# Nanobody against a c-type cytochrome from Flavobacterium sp.

Target, the cytochrome or possibly one domain of it: MKIIIAITFTILLISCKKETIKPQNSVPEIASFERGETLFQENNCVACHQPNNKVVGPSIEQMATIYKKENASLVNFLKAEAEPIVDPTQYETMKINLEITKVMSNVELKSLEIYILSFAK

Starting nanobody, numbered sequentially like the target: EVQLVESGGGLVQAGGSLRLSCAASGFTISNDYLYWYRQAPGKEREWVAAIFPGGGTFYADSVKGRFTISRDNSKNTVYLQMNSLKPEDTAVYYCNVLRKIGRGRYRDYWGQGTQVTVSS

All structures and binding effects described here come from prediction, not from measurement.

## CDR loops around target V46, A47 and Q50

The first mutant combines Y to F at position 33, G to R at position 104 and R to E at position 107. Binder Y33 rests on target V46, G104 grazes target F33, E37 and F119, and R107 has no lasting contact. On a quick computational pass, the combination seems to hurt binding. The mutant cannot be placed reliably, so the cause is unresolved and the starting design remains the running best.

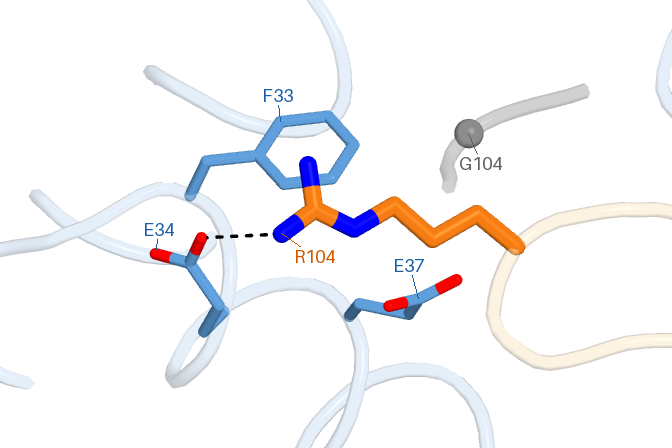
G to R at position 104 near target F33, E34 and E37, with the old side chain gray, the new one orange and target residues blue. Here and below, any dashes link polar atoms that lie close in one sampled model; the text follows the consensus of the predictions, so the two can differ.

Next come D to E at position 32, F to I at position 52 and P to L at position 53. Of the old residues, only F52 in CDR2 engages the target, at N44, V46 and A47. This form is predicted to perform better than the running best, and all three substitutions carry forward. I52 keeps target N44 and A47, while E32 and L53 make no lasting contact. Binder Y33 gains a hydrogen bond to target N44 and contact with A47. The smaller I52 may leave it more room, though no substitution is isolated.

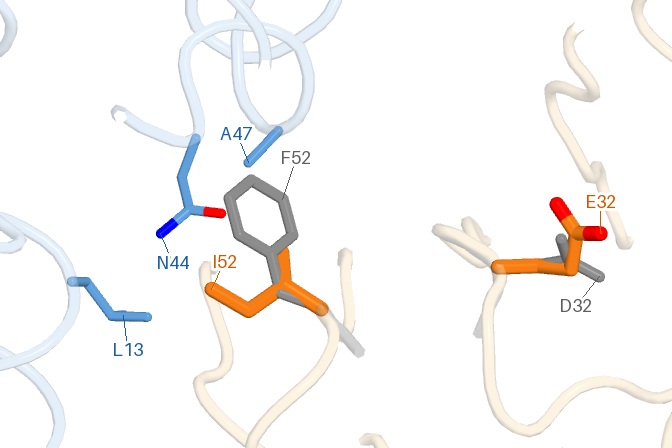
F to I at position 52 and D to E at position 32, with target L13, N44 and A47.

The next mutant has Y to N at position 35, G to I at position 56 and D to Q at position 108. Binder Y35 hydrogen-bonds to the backbone of target V46 and lies against Q50 and V55. G56 is uninvolved, and D108 hydrogen-bonds to target N53. Predicted affinity falls relative to the running best, and the set is dropped. No dependable complex emerges. Losing the well-connected tyrosine could be costly in this combination, but the three effects cannot be separated.

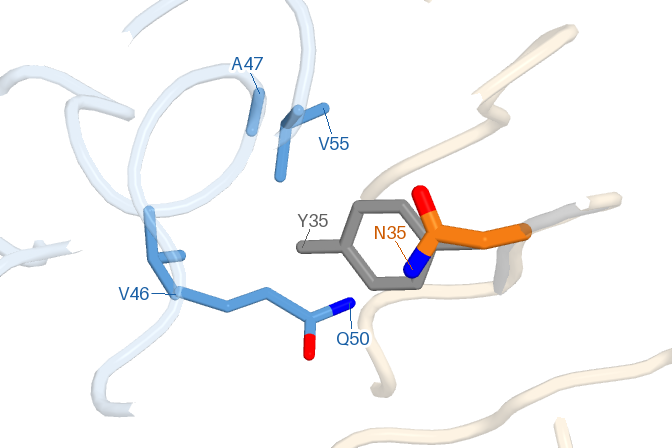
Y to N at position 35, with target V46, A47, Q50 and V55.

G to L at position 54 changes a CDR2 residue that stays clear of the target. Carrying it, the binder is predicted to be about as strong as the running best, which keeps its glycine. L54 also stays clear, so its added hydrophobic surface probably has nothing to bury against.

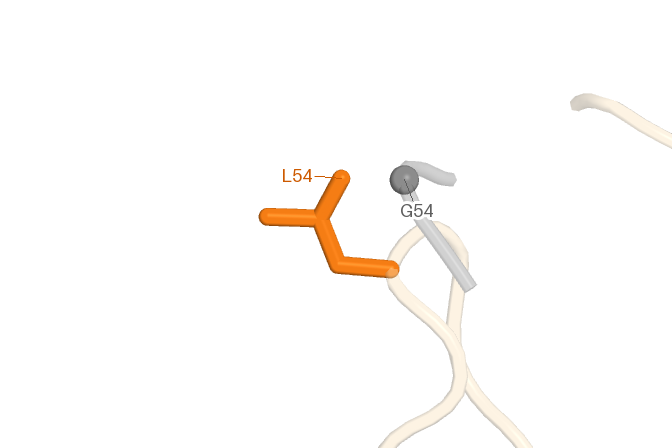
G to L at position 54, with no target residue close enough to draw.

L to W at position 34 comes with F to N at position 58 and D to Q at position 108. In the running best, neither L34 nor F58 holds a lasting contact, while D108 bonds to target N53. A quick computational pass suggests that the set hurts binding badly, and it is discarded. Its placement is uncertain. Position 34 usually points into a nanobody's core, where tryptophan might disturb the fold, but this is only an inference.

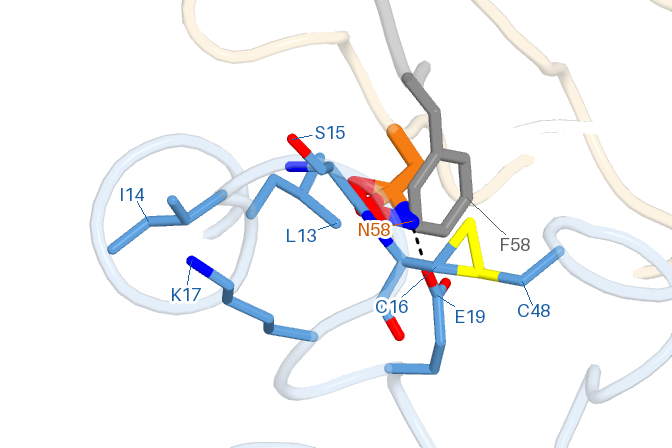
F to N at position 58, with target L13, I14, S15, C16, K17, E19 and C48.

Another mutant joins Y to N at position 35, F to N at position 58 and D to Q at position 108. These replace the tyrosine at target V46, Q50 and V55, the unengaged phenylalanine and the aspartate bonded to target N53. Against the target, this form is expected to outperform the running best, and it takes over.

The binder settles into a different position. N35 hydrogen-bonds to target Q50, N58 to the backbone of target A47, and Q108 to target N53. Binder Y33 trades target N44 and A47 for Q50 and P51, I52 picks up target V46, and N96 loses its bond to target Q50. Two small amides in place of aromatic rings may allow a closer polar fit. All three substitutions also appear in mutants that score lower, so their value evidently depends on their company.

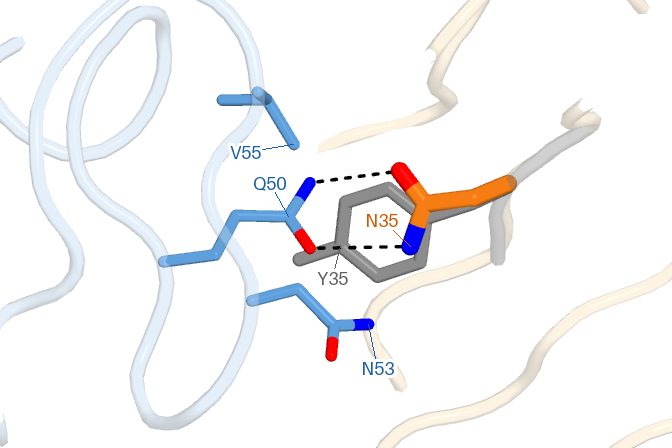
Y to N at position 35, with target Q50, N53 and V55.

Y to F at position 33, N to W at position 58 and Y to M at position 106 are tried together. Binder Y33 covers target V46, Q50 and P51, N58 bonds to the backbone of target A47, and Y106 lies against target P51 and F119. Computed affinity falls far below that of the running best, and none is kept. No trustworthy complex is found. The set removes a hydroxyl, a bonding amide and an aromatic contact, any of which could matter.

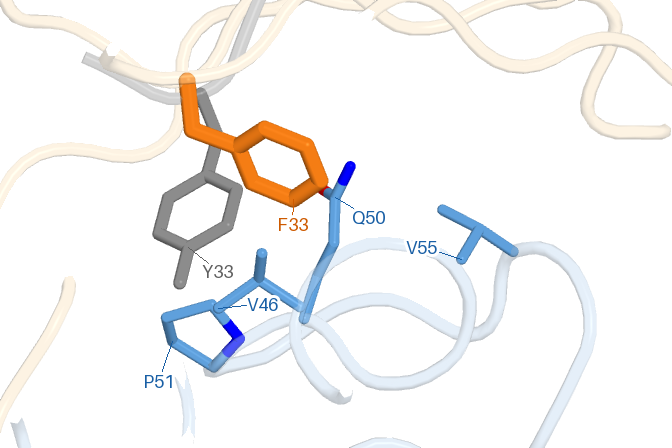
Y to F at position 33, with target V46, Q50, P51 and V55.

The following mutant has N to Y at position 35, I to N at position 52 and G to S at position 104. Binder N35 bonds to target Q50, I52 sits on target V46 and A47, and G104 skims target F33, S118 and F119. With these substitutions, the binder is predicted to be much weaker than the running best, which stays. The model gives no reliable placement. Tyrosine may no longer fit the rearranged interface, and asparagine is a poor match for the nonpolar V46 and A47.

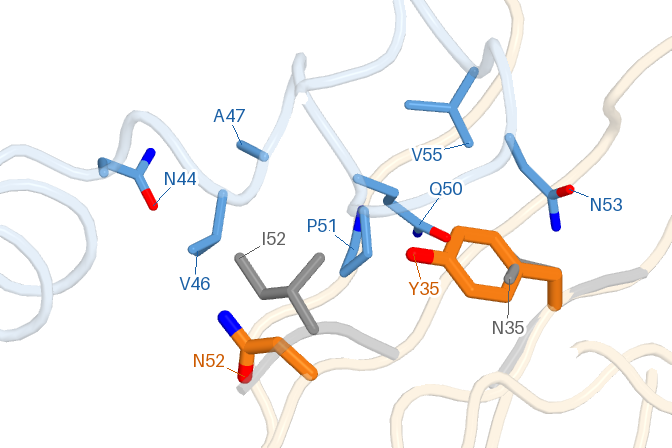
N to Y at position 35 and I to N at position 52, with target N44, V46, A47, Q50, P51, N53 and V55.

G to I at position 56 and T to I at position 57 alter two CDR2 residues without lasting target contacts. On a quick computational pass, the pair seems to help binding, and both join the running best. I56 reaches target V46 and A47, I57 makes no regular contact, and binder I52 lets go of A47. Extra nonpolar cover over this patch is a plausible reason, although I57 could contribute through loop shape. I56 also appears in an earlier, discarded set, again suggesting that context matters.

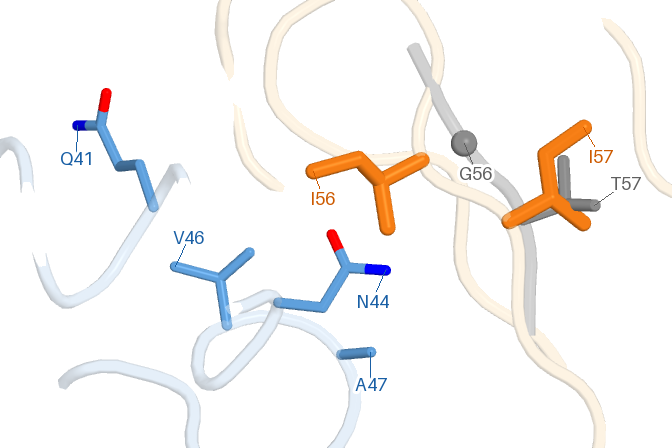
G to I at position 56 and T to I at position 57, with target Q41, N44, V46 and A47.

## Target P51 and the F33–E34 helix

Y to D at position 33 is combined with L to N at position 98 and R to I at position 103. Binder Y33 lies on target V46, Q50 and P51, and L98 also touches P51. R103 rests on target F33 and forms a salt bridge with target E34. This form is predicted to perform far worse than the running best and is set aside. Its binding mode is unresolved. Stripping nonpolar cover from P51 and removing the salt bridge are both plausible costs.

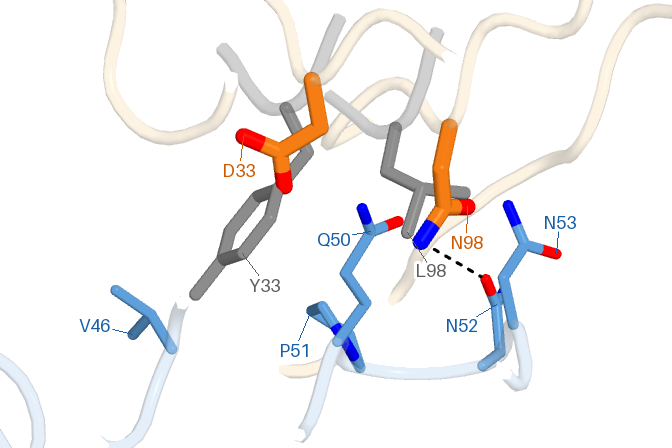
L to N at position 98 and Y to D at position 33, with target V46, Q50, P51, N52 and N53.

L to R at position 98 changes only the CDR3 leucine that meets target P51. Modelled affinity drops sharply relative to the running best, so leucine stays. The mutant has no convincing placement. A long, charged side chain probably suits the nonpolar proline ring poorly, and there is no adjacent target acid to pair with.

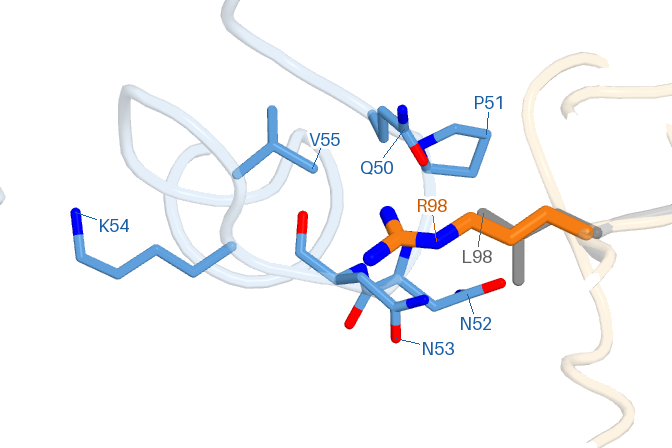
L to R at position 98, with target Q50, P51, N52, N53, K54 and V55.

The next set is N to Q at position 58, R to L at position 103 and Y to P at position 106. Binder N58 bonds to the backbone of target A47, R103 engages target F33 and E34, and Y106 contacts target P51 and F119. Carrying these, the binder is expected to be far weaker than the running best, and they go no further. New contacts cannot be read with confidence. Leucine cannot form the salt bridge, proline may distort CDR3, and glutamine may overreach, but their shares are unknown.

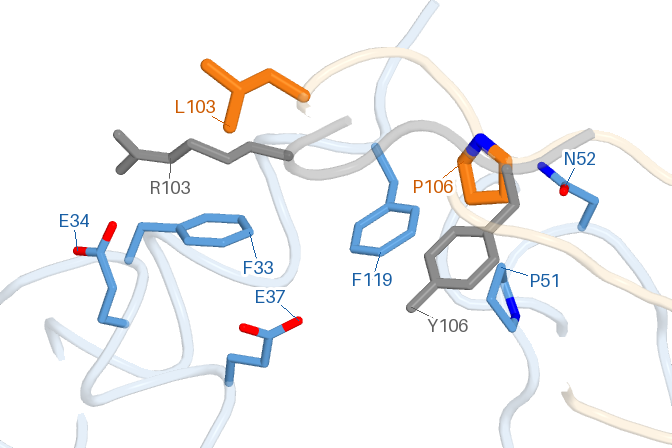
Y to P at position 106 and R to L at position 103, with target F33, E34, E37, P51, N52 and F119.

## Target Q50, A47 and the F119 edge

N to L at position 35 replaces the amide that hydrogen-bonds to target Q50. A quick computational pass points to a large loss of binding, and asparagine is retained. L35 only brushes target A47 and Q50, and the binder moves. Its Y33 leaves target Q50 and P51 for Q41, its Y37 picks up target A47, and its W47 loses target V55. Leucine is close to asparagine in size but its side chain cannot hydrogen-bond, which suggests that the polar link helps hold the binder in register.

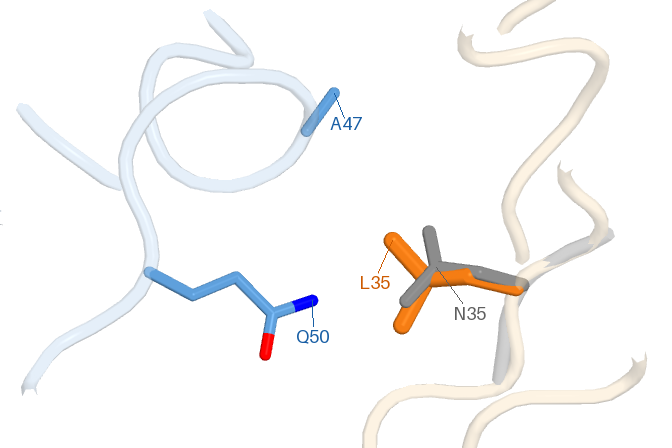
N to L at position 35, with target A47 and Q50.

G to L at position 104 adds a side chain where CDR3 passes lightly over target F33, S118 and F119. Against the target, this form is predicted to do worse than the running best, so glycine remains. L104 does make fuller contact with those residues, so the contacts do not explain the decline. The loop may need the backbone freedom of glycine.

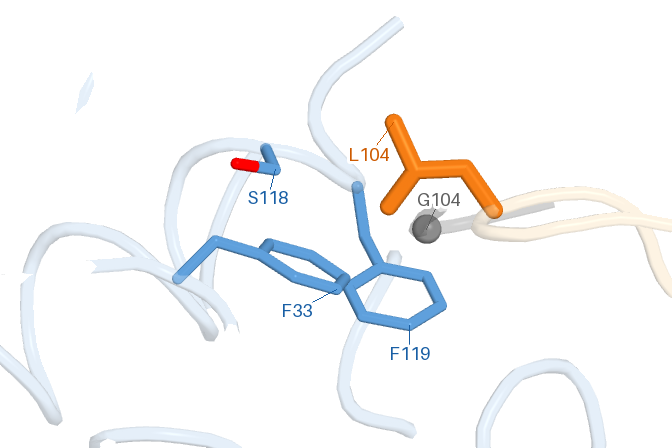
G to L at position 104, with target F33, S118 and F119.

N to F at position 58 restores the starting residue in place of the amide bonded to the backbone of target A47. Predicted affinity falls steeply relative to the running best, and the reversion is rejected. No reliable complex forms in the model. Phenylalanine is tolerated in the starting design, but the current arrangement seems to need the hydrogen bond, the smaller side chain or both.

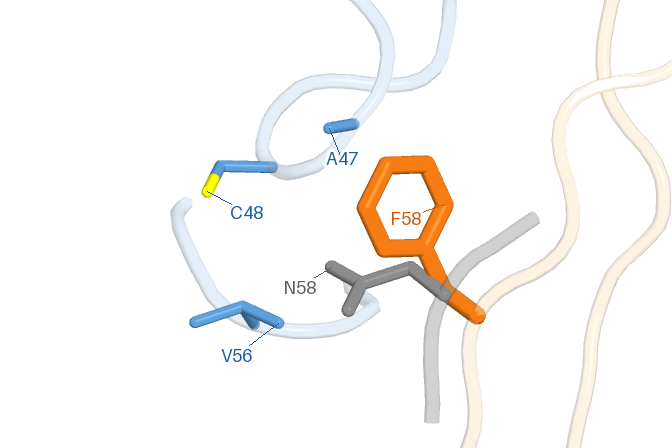
N to F at position 58, with target A47, C48 and V56.

## CDR3 and its neighbors along target Q50–N53

L to F at position 98 is paired with G to F at position 104. Binder L98 touches target P51, and G104 grazes target F33, S118 and F119. With both, the binder is predicted to be much weaker than the running best, and neither is adopted. Its position on the target is uncertain. Bulk at 104 is already suspect, and a ring at 98 may add crowding.

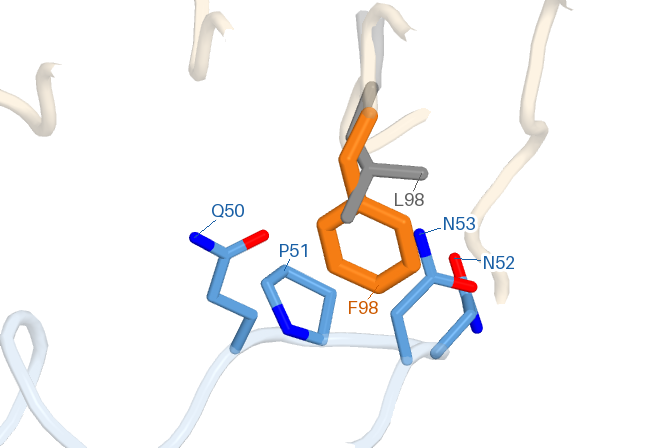
L to F at position 98, with target Q50, P51, N52 and N53.

Y to R at position 33 comes with I to F at position 52 and N to R at position 96. Binder Y33 spans target V46, Q50 and P51, I52 meets target V46, and N96 only just reaches target N53. On a quick computational pass, the set seems very damaging to binding, and the running best stands. There is no dependable structure to interpret. Two long cations may be hard to bury against this largely uncharged stretch.

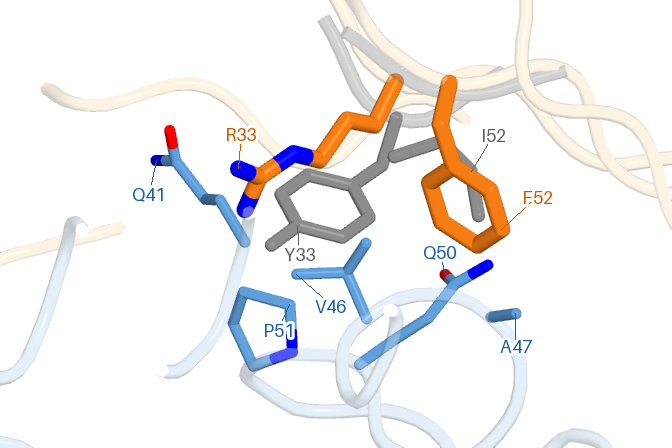
Y to R at position 33 and I to F at position 52, with target Q41, V46, A47, Q50 and P51.

N to L at position 96 changes only the residue at the base of CDR3 that faintly contacts target N53. This form is predicted to perform better than the running best and replaces it. L96 sits against target N53. Binder Q108 moves its hydrogen bonding from N53 to the side chain and backbone of target N52, which the backbone of binder Y106 also bonds. Binder Y33 gives up target V46, and I56 gives up target A47. The old amide had already lost its bond to target Q50, so leucine probably fills the space better and helps seat CDR3.

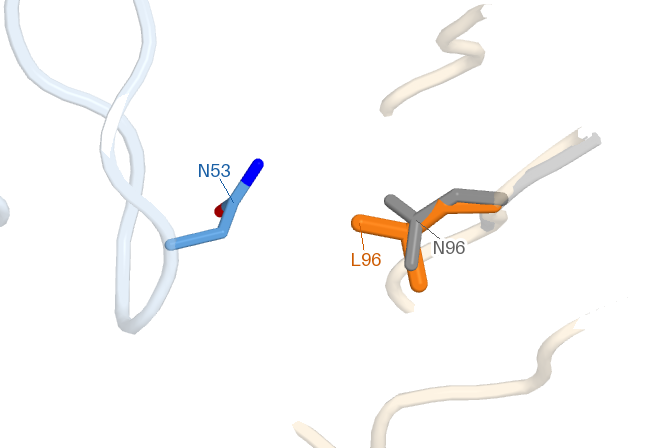
N to L at position 96, with target N53.

## The complete interface

The overall best carries E32, N35, I52, L53, I56, I57, N58, L96 and Q108. It is predicted to bind far better than the starting design, with a confidently modelled interface.

Final sequence: EVQLVESGGGLVQAGGSLRLSCAASGFTISNEYLNWYRQAPGKEREWVAAIILGGIINYADSVKGRFTISRDNSKNTVYLQMNSLKPEDTAVYYCLVLRKIGRGRYRQYWGQGTQVTVSS

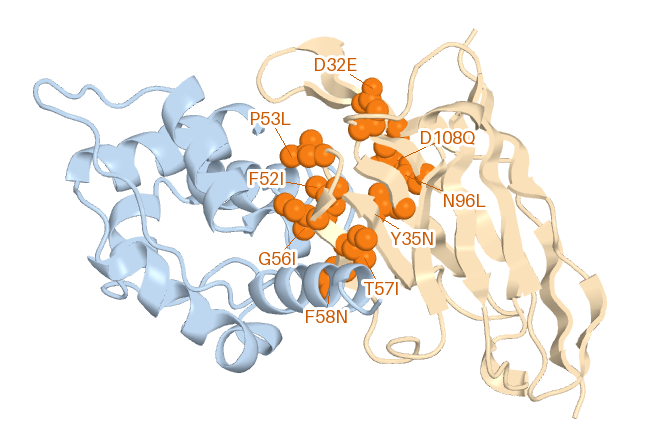
The final complex, with the target pale blue, the binder pale orange and side chains that differ from the start as orange spheres.

## What the target wants from a binder

The predictions favor small polar side chains at binder positions 35 and 58, where asparagines hydrogen-bond to target Q50 and the backbone of target A47. Around them, they favor moderately sized aliphatic residues: I52 on target V46 and A47, L96 on target N53, and L98 on target P51 and N53. Binder L53 also reaches target Q41.

Binder Y33 and Y106 supply aromatic cover for target P51, Q108 bonds to target N52, and R103 pairs with target E34 while resting on target F33. These positions are changed only in combinations, so their individual worth is less certain. Other contacts are never tested by substitution: binder K100 pairs with target E37, Y37 bonds to target N53 and the K54 backbone, and W47 covers target V55 and V56.

In this arrangement, the predictions argue against leucine at 35, phenylalanine at 58, arginine at 98 and bulk at 104. They favor keeping positive charge opposite the target's glutamates, and judging positions 35, 58 and 108 together.